An antibody approaching this site on a DUF4258 domain-containing protein from Acidiferrobacter sp. SPIII_3 faces a mixed surface: greasy side chains on strands, bordered by loops with serines and prolines and an arginine-bearing tail. It must cover the nonpolar part without burying polar groups unpartnered. Every structure and binding effect here is computed by a model, and none is measured.

Target: MDCSEVKFSGHAVQRMFERDIPKAAIMAIINNGEIIQHYPSGVSVLILGFAGNRPLHVVVARLPEGGTCLVVTTYVPDPQIWSDDYRSRRTP

Starting antibody: VH: EVQLVESGGGLVKPGGSLRLSCAASGYTFSDSELHWVRQAPGKGLEWIGYIFILLDYTHYNEKFKTRFTISVDKAKNSAYLQMNSLRAEDTAVYYCTRREFGKLGFTYWGQGTLVTVSS VL: DIQMTQSPSSLSASVGDRVTITCRASEDIEYLLAWYQQKPGKVPKLLIYDAARLQTGVPSRFSGTGSGTDYTLTISSLQPEDVATYFCQQVKKLPETFGQGTKLEIK

In silico complex, binder last:
Amino acid sequence: MDCSEVKFSGHAVQRMFERDIPKAAIMAIINNGEIIQHYPSGVSVLILGFAGNRPLHVVVARLPEGGTCLVVTTYVPDPQIWSDDYRSRRTP
Amino acid sequence: EVQLVESGGGLVKPGGSLRLSCAASGYTFSDSELHWVRQAPGKGLEWIGYIFILLDYTHYNEKFKTRFTISVDKAKNSAYLQMNSLRAEDTAVYYCTRREFGKLGFTYWGQGTLVTVSS
Amino acid sequence: DIQMTQSPSSLSASVGDRVTITCRASEDIEYLLAWYQQKPGKVPKLLIYDAARLQTGVPSRFSGTGSGTDYTLTISSLQPEDVATYFCQQVKKLPETFGQGTKLEIK
């Protein structure tokens, strides 16, 4: 995902702190991770990436004209919700 | 407790304008998308549009794009729906709704505010 | 736009009956479907998201299934308090769209 600048919401910073996720890991995931979902808004995507062996989901938003990206939130995919490869929601 | 409270509905003549408000509380206002949905009396639900508050980005159902505008006042934790050139078919209950990332349905709804457009 | 067609438009059933309501999308919506309950005079309430996931606080007699274009809401044993109109919603593409609703009554 090409970003000229990356900003972090207050919520995302709080989640990173709570889960011991360094900013560098988020930056690497934005640059090299896999977009696994486009939200209906058309400006937000869900990116799958890894910090070491730890799977992370990162929600990133960008205006349609591009440029600045906003990290909205991040989390470790819940295995009760997400498939073993972390790409798909499980069918209950 | 998450709450959304709509206000500003009422009776308006065709061609008129009306501004609806949605006061939000119990969560970080910028954390999610805020949507407007309407329901004509005895009818189904119709999506109007939304604002992604963190980006100040709006998207509208094409049906409303020229007449309706969504905005926010972050200091007041409030969203607004400005409705212009109102028509009789715009008579409906108007809801603001909230979506959380991770759930792709509208989790929280206000009580709605009635707009009646009649000559 | 993605059209959502619900069937039936209305139905009557007895307490204890198994009730099914269907929703068909005009194109593949990839499980990005929600179900809502709207009791008379009340606001819509989310029942099911992601086609099959039960929202917190919703009784387990409600369930969802389906894939592609065809989705079903099931009430395994109808209760008197389930009298309502039920709506489906696709959340895959903008504009998001709802089915026309299914009015459920008790015999």

HC and LC mark the antibody's heavy and light chains, each numbered sequentially. The parent sequence is the best design so far.

Q: HC Tyr50 lies against target Ser41 and hydrogen-bonds to its backbone, while HC Phe101 contacts target Val72. Is the HC Y50F/F101L variant predicted to strengthen or weaken binding?

A: Predicted to weaken it greatly. The model cannot place this variant reliably, so its contacts are unknown. The lost hydroxyl, the lost ring or both could be responsible.

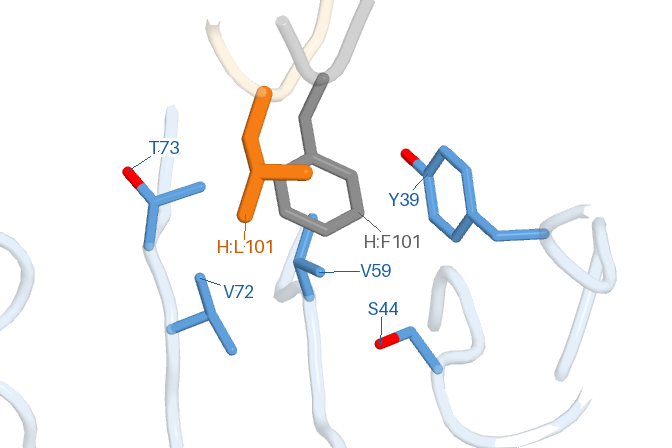
HC F101L is shown near target Tyr39, Val59 and Val72, with the old side chain gray, the new one orange and target residues blue. Each close-up shows one of several predicted models, with close polar atoms joined by dashes; the text follows the consensus of the predictions, so the two can differ.

Q: HC Leu104 rests on target Tyr39, and LC Leu32 grazes target Gln37. Does HC L104M/LC L32I render the binder less effective?

A: Yes, less effective in the prediction, with no dependable pose. Both mutations stay hydrophobic, so flexibility or branching may matter, but their effects cannot be separated.

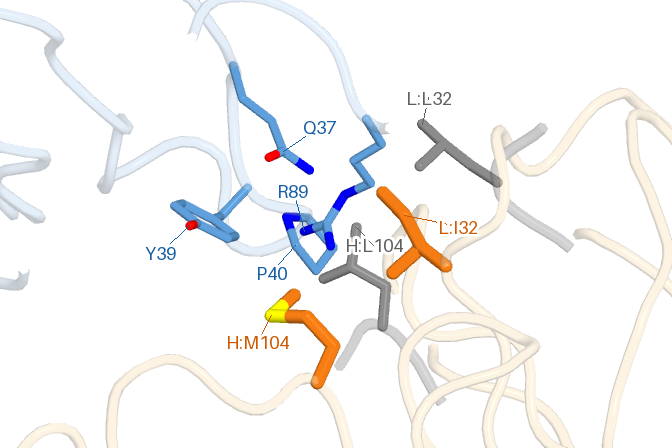
HC L104M and LC L32I are shown with target Gln37, Tyr39, Pro40 and Arg89.

Q: LC Leu94 covers target Pro40 and Ser41. Can you tell me whether LC L94A improves or worsens binding?

A: It worsens predicted binding, and the binding mode becomes uncertain. Shrinking leucine to a methyl group probably removes contact that nothing else in this parent sequence makes up for.

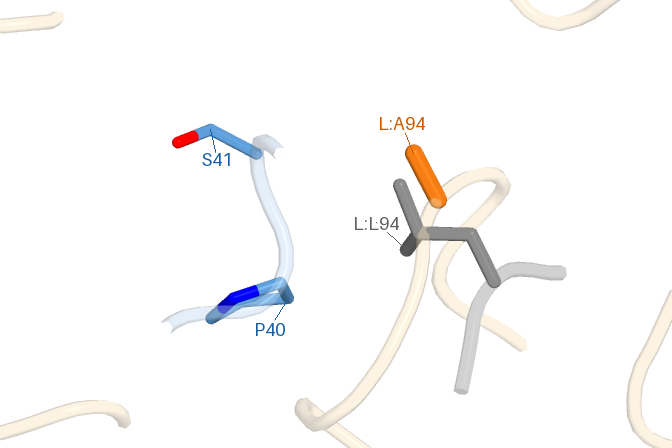
LC L94A is shown beside target Pro40 and Ser41.

Q: HC Leu55 contacts target Val43, Ala61 and Leu63. LC Arg53 lies against target Ile81 and hydrogen-bonds to its backbone. Does the HC L55I/LC R53N variant bind more tightly than the parent sequence?

A: No, it is predicted to bind far less tightly, and no trustworthy complex emerges. Isoleucine branches nearer the backbone and may fit the patch poorly, while asparagine may lack arginine's reach.

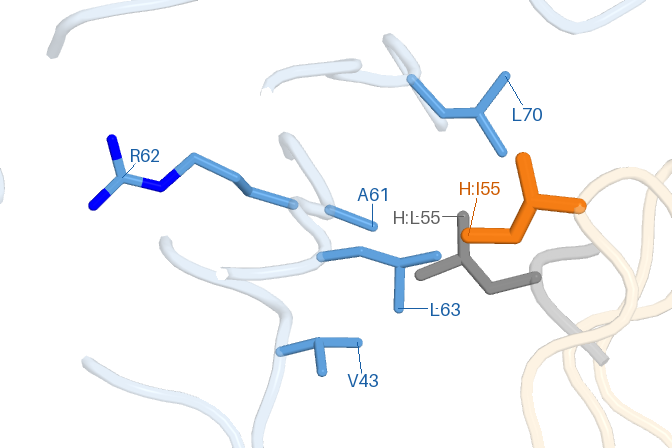
HC L55I is shown among target Val43, Ala61, Leu63 and Leu70.

Q: HC Phe101 meets target Val72, and LC Leu94 meets target Pro40 and Ser41. What happens to binding if we go with HC F101L/LC L94A?

A: Predicted binding gets weaker, and the pose is unresolved. L94A alone already weakens this parent sequence, so the result says little about F101L.

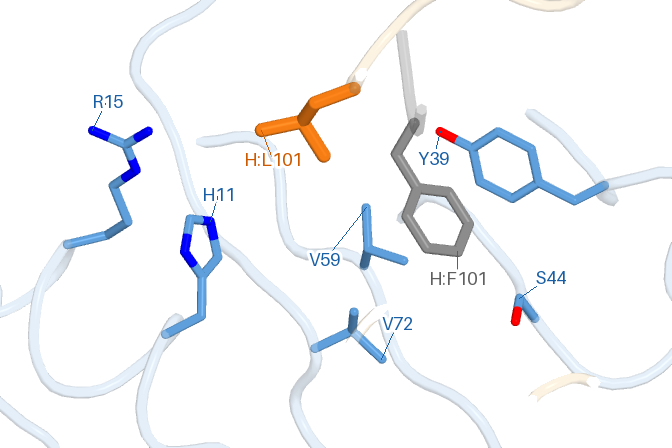
HC F101L is laid onto the earlier design's pose, near target Tyr39, Val59 and Val72.

Q: HC Tyr50 hydrogen-bonds to target Ser41, and HC Phe101 touches target Val72. Is the HC Y50S/F101L variant predicted to strengthen or weaken binding?

A: Predicted to weaken it sharply, without a credible placement. Serine keeps a hydroxyl but probably cannot reach as tyrosine does, though F101L again clouds the cause.

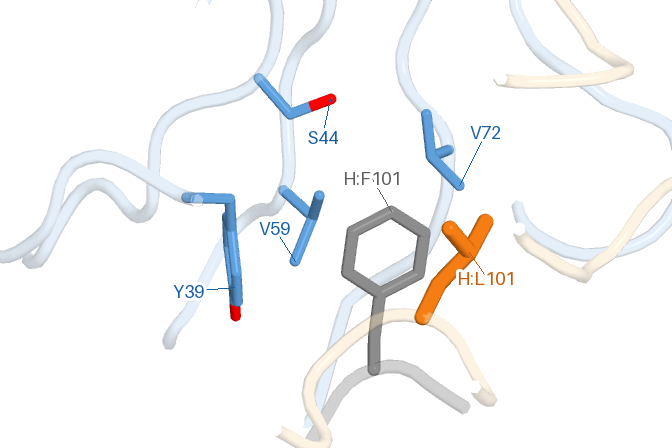
HC F101L is overlaid on the earlier pose with target Tyr39, Ser44, Val59 and Val72.

Q: HC Gly105, in the third heavy-chain loop, has no persistent target contact. Does HC G105E render the binder less effective?

A: No, it is predicted to be more effective, and this variant becomes the parent sequence. Glu105 makes no lasting contact either, but neighbouring HC Leu104 now reaches target Pro40. Replacing flexible glycine may steady the loop.

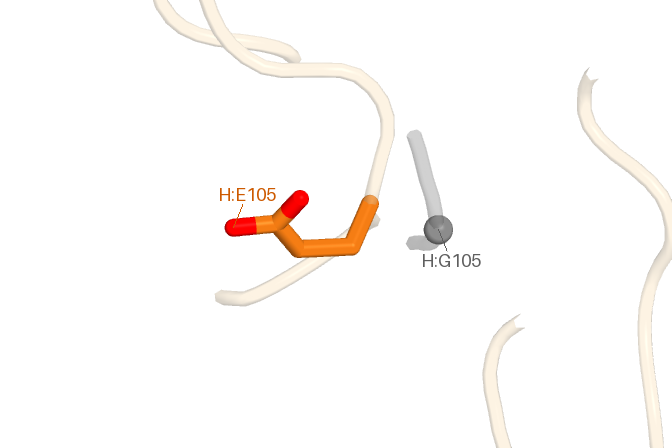
HC G105E is shown, with no target residue close enough to draw.

Q: HC Phe101 sits against target Val72, and LC Ala52 against target Pro92. Can you tell me whether HC F101I/LC A52S improves or worsens binding?

A: It worsens it in the model, which settles on no reliable arrangement. Isoleucine offers less surface than phenylalanine, and serine brings polarity to a nonpolar contact; either could be costly.

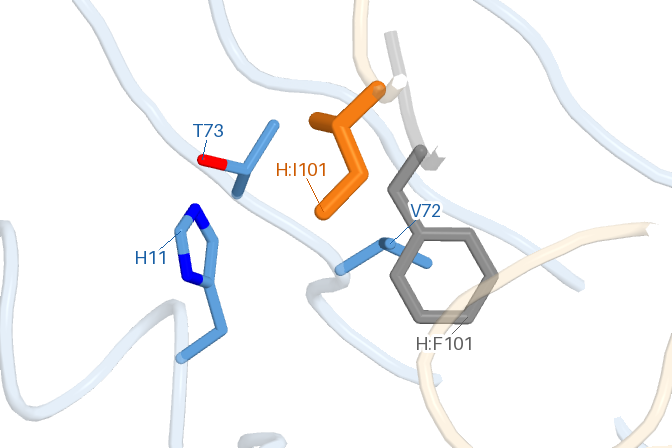
HC F101I is shown with target His11, Val72 and Thr73.

Q: HC Leu104 contacts target Tyr39 and Pro40, and LC Tyr31 contacts target Thr91. Does the HC L104K/LC Y31I variant bind more tightly than the parent sequence?

A: No, about as tightly by prediction, so the parent sequence stays. Lys104 keeps both contacts, presumably through its carbon chain, and hydrogen-bonds to target Gln37. LC Ile31 only brushes target Arg89 and Arg90, while HC Asp31 gains a hydrogen bond to the target His11 backbone. The new bonds may be offset by the cost of shedding water.

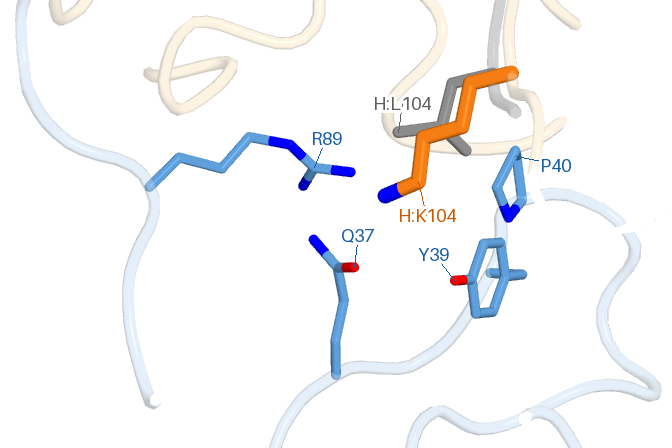
HC L104K is shown with target Gln37, Tyr39, Pro40 and Arg89.

Q: HC Tyr50 hydrogen-bonds to target Ser41, and HC Leu55 now contacts target Val43 and Leu63. What happens to binding if we go with HC Y50F/L55I?

A: Predicted binding gets much weaker, and the contacts cannot be read reliably. Both L55I variants fare very badly, casting suspicion on its branching, but Y50F has also appeared in another large loss.

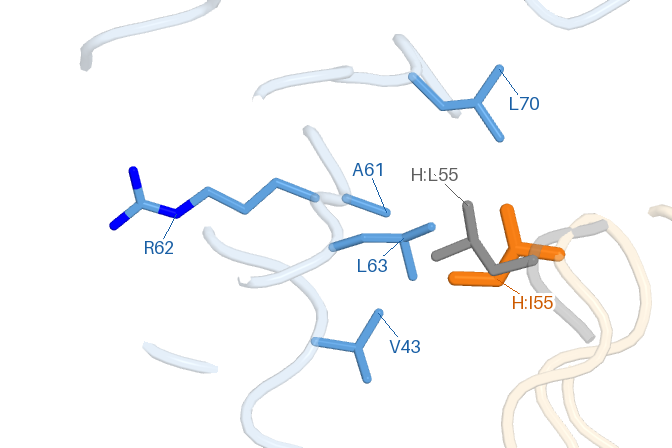
HC L55I is shown near target Val43, Ala61, Arg62, Leu63 and Leu70.

Q: HC Tyr57 spans target Val43, Leu63 and Pro64, while HC Gly102 skims target Tyr39, Val59 and Thr73. Is the HC Y57H/G102P variant predicted to strengthen or weaken binding?

A: Neither; predicted binding stays about the same, and the variant is not kept. His57 retains Val43 and Leu63 but loses Pro64. Pro102 contacts target Tyr75, and its backbone hydrogen-bonds to Tyr39. Elsewhere, HC Asp31 meets target Ser9, HC Glu33 hydrogen-bonds to target Ser41, and HC Phe52 reaches target Leu70. Gains and losses may cancel.

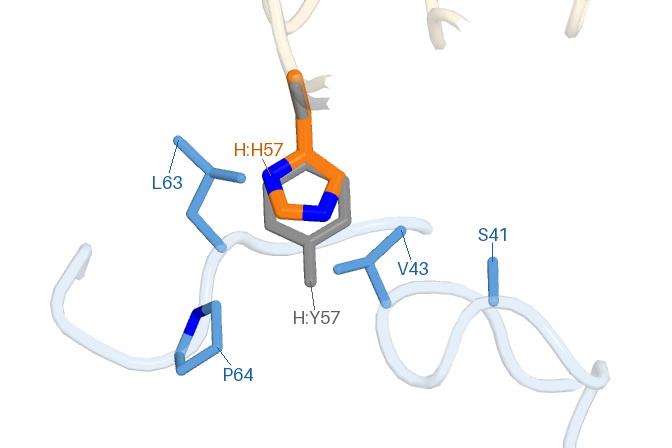
HC Y57H is shown with target Ser41, Val43, Leu63 and Pro64.

Q: HC Leu55 lies on target Val43 and Leu63, and LC Lys93 lightly touches target Pro40. Does HC L55F/LC K93P render the binder less effective?

A: Yes, the model finds it less effective. Phe55 contacts target Ala61, Arg62 and Leu63 but leaves Val43. Pro93 makes no lasting contact, and LC Asp50 loses its packing against target Arg89. The bulky ring or the constrained proline may shift the fit.

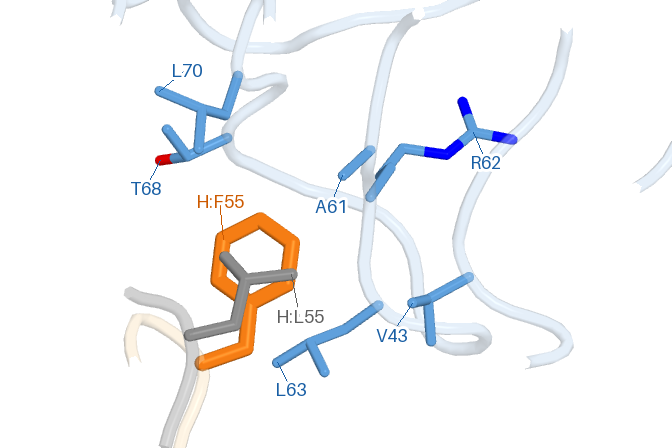
HC L55F is shown among target Val43, Ala61, Arg62, Leu63 and Leu70.

Q: HC Ser30 has no persistent target contact, and LC Tyr31 rests on target Thr91. Can you tell me whether HC S30D/LC Y31L improves or worsens binding?

A: It improves predicted binding, and both mutations join the parent sequence. Asp30 still has no steady partner, and Leu31 merely grazes Thr91. The contacts do not explain the gain, and neither mutation can be credited alone.

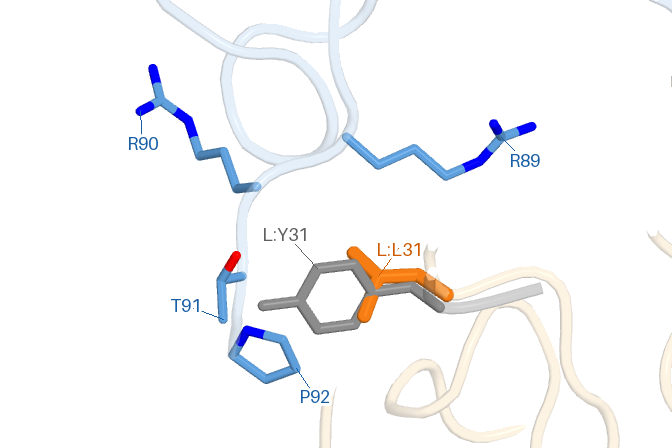
LC Y31L is shown beside target Arg89, Arg90, Thr91 and Pro92.

Q: HC Tyr50 hydrogen-bonds to target Ser41, and LC Leu94 covers target Pro40 and Ser41. Does the HC Y50F/LC L94K variant bind more tightly than the parent sequence?

A: No, just about as tightly in the prediction, and it is set aside. Phe50 stays against Ser41 without the hydrogen bond, Lys94 brushes target Pro40, Ser41 and Gly42, and HC Phe101 adds target Thr73. The hydroxyl thus seems dispensable here, so earlier Y50F losses may reflect the accompanying mutations or the different parent sequences.

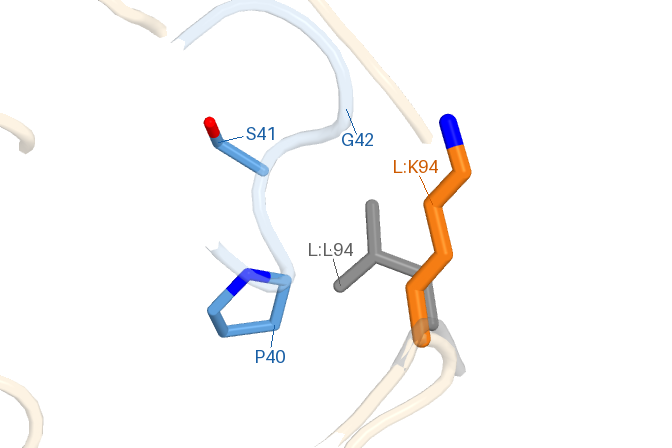
LC L94K is shown with target Pro40, Ser41 and Gly42.

Q: LC Val91 grazes target Pro40, and LC Leu94 lies over Pro40 and Ser41. What happens to binding if we go with LC V91S/L94A?

A: Predicted binding improves, and both mutations are kept. Ser91 and Ala94 each touch Pro40 only lightly. HC Phe101 gains target Thr73 and LC Leu32 gains target Arg89, while HC Leu55 loses target Val43. Smaller side chains may let the antibody settle differently. Since L94A alone weakened the starting design, its effect probably depends on V91S or the other accumulated mutations.

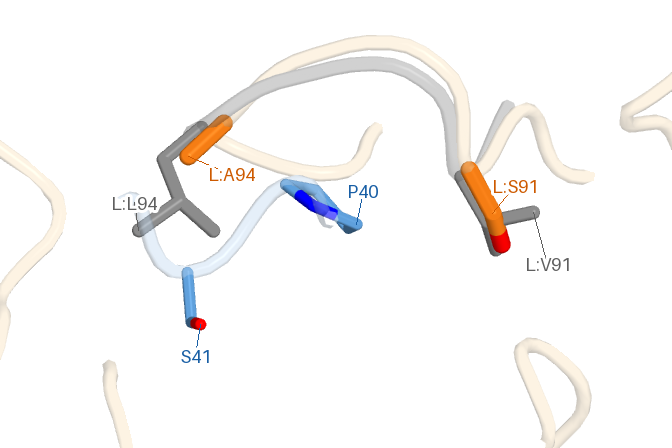
LC V91S and L94A are shown beside target Pro40 and Ser41.

The best design overall carries HC S30D/G105E and LC Y31L/V91S/L94A. It is predicted to bind far better than the start, with moderate confidence in the modelled interface.

Final antibody: VH: EVQLVESGGGLVKPGGSLRLSCAASGYTFDDSELHWVRQAPGKGLEWIGYIFILLDYTHYNEKFKTRFTISVDKAKNSAYLQMNSLRAEDTAVYYCTRREFGKLEFTYWGQGTLVTVSS VL: DIQMTQSPSSLSASVGDRVTITCRASEDIELLLAWYQQKPGKVPKLLIYDAARLQTGVPSRFSGTGSGTDYTLTISSLQPEDVATYFCQQSKKAPETFGQGTKLEIK

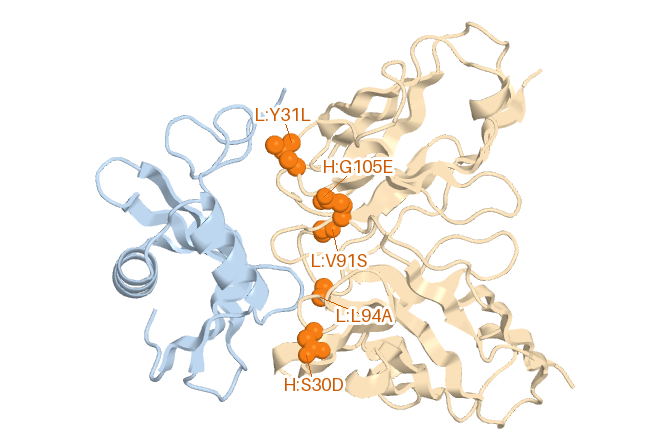
The whole final complex is shown with the target pale blue, the binder pale orange and side chains that differ from the start as orange spheres.

The predictions favor hydrophobic and aromatic cover for target Val43, Ala61, Leu63, Pro64, Leu70 and Val72, supplied by HC Phe52, Leu54, Leu55, Tyr57 and Phe101. The target's Tyr39 to Ser41 stretch suits a ring at HC 50 and a long carbon chain at HC 104. Polar contacts complete the interface: HC Asp31 bonds to the target His11 backbone, LC Arg53 bonds to the target Gln80 backbone, and LC Asp50 forms a salt bridge with target Arg89, which LC Leu31 and Leu32 also contact.

The predictions also favor glutamate over glycine at HC 105, and small residues at LC 91 and 94 together, though not Ala94 alone in the starting design. They argue against replacing HC Leu55 with isoleucine or phenylalanine, or HC Phe101 with leucine or isoleucine, although each of those mutations was tested only alongside another.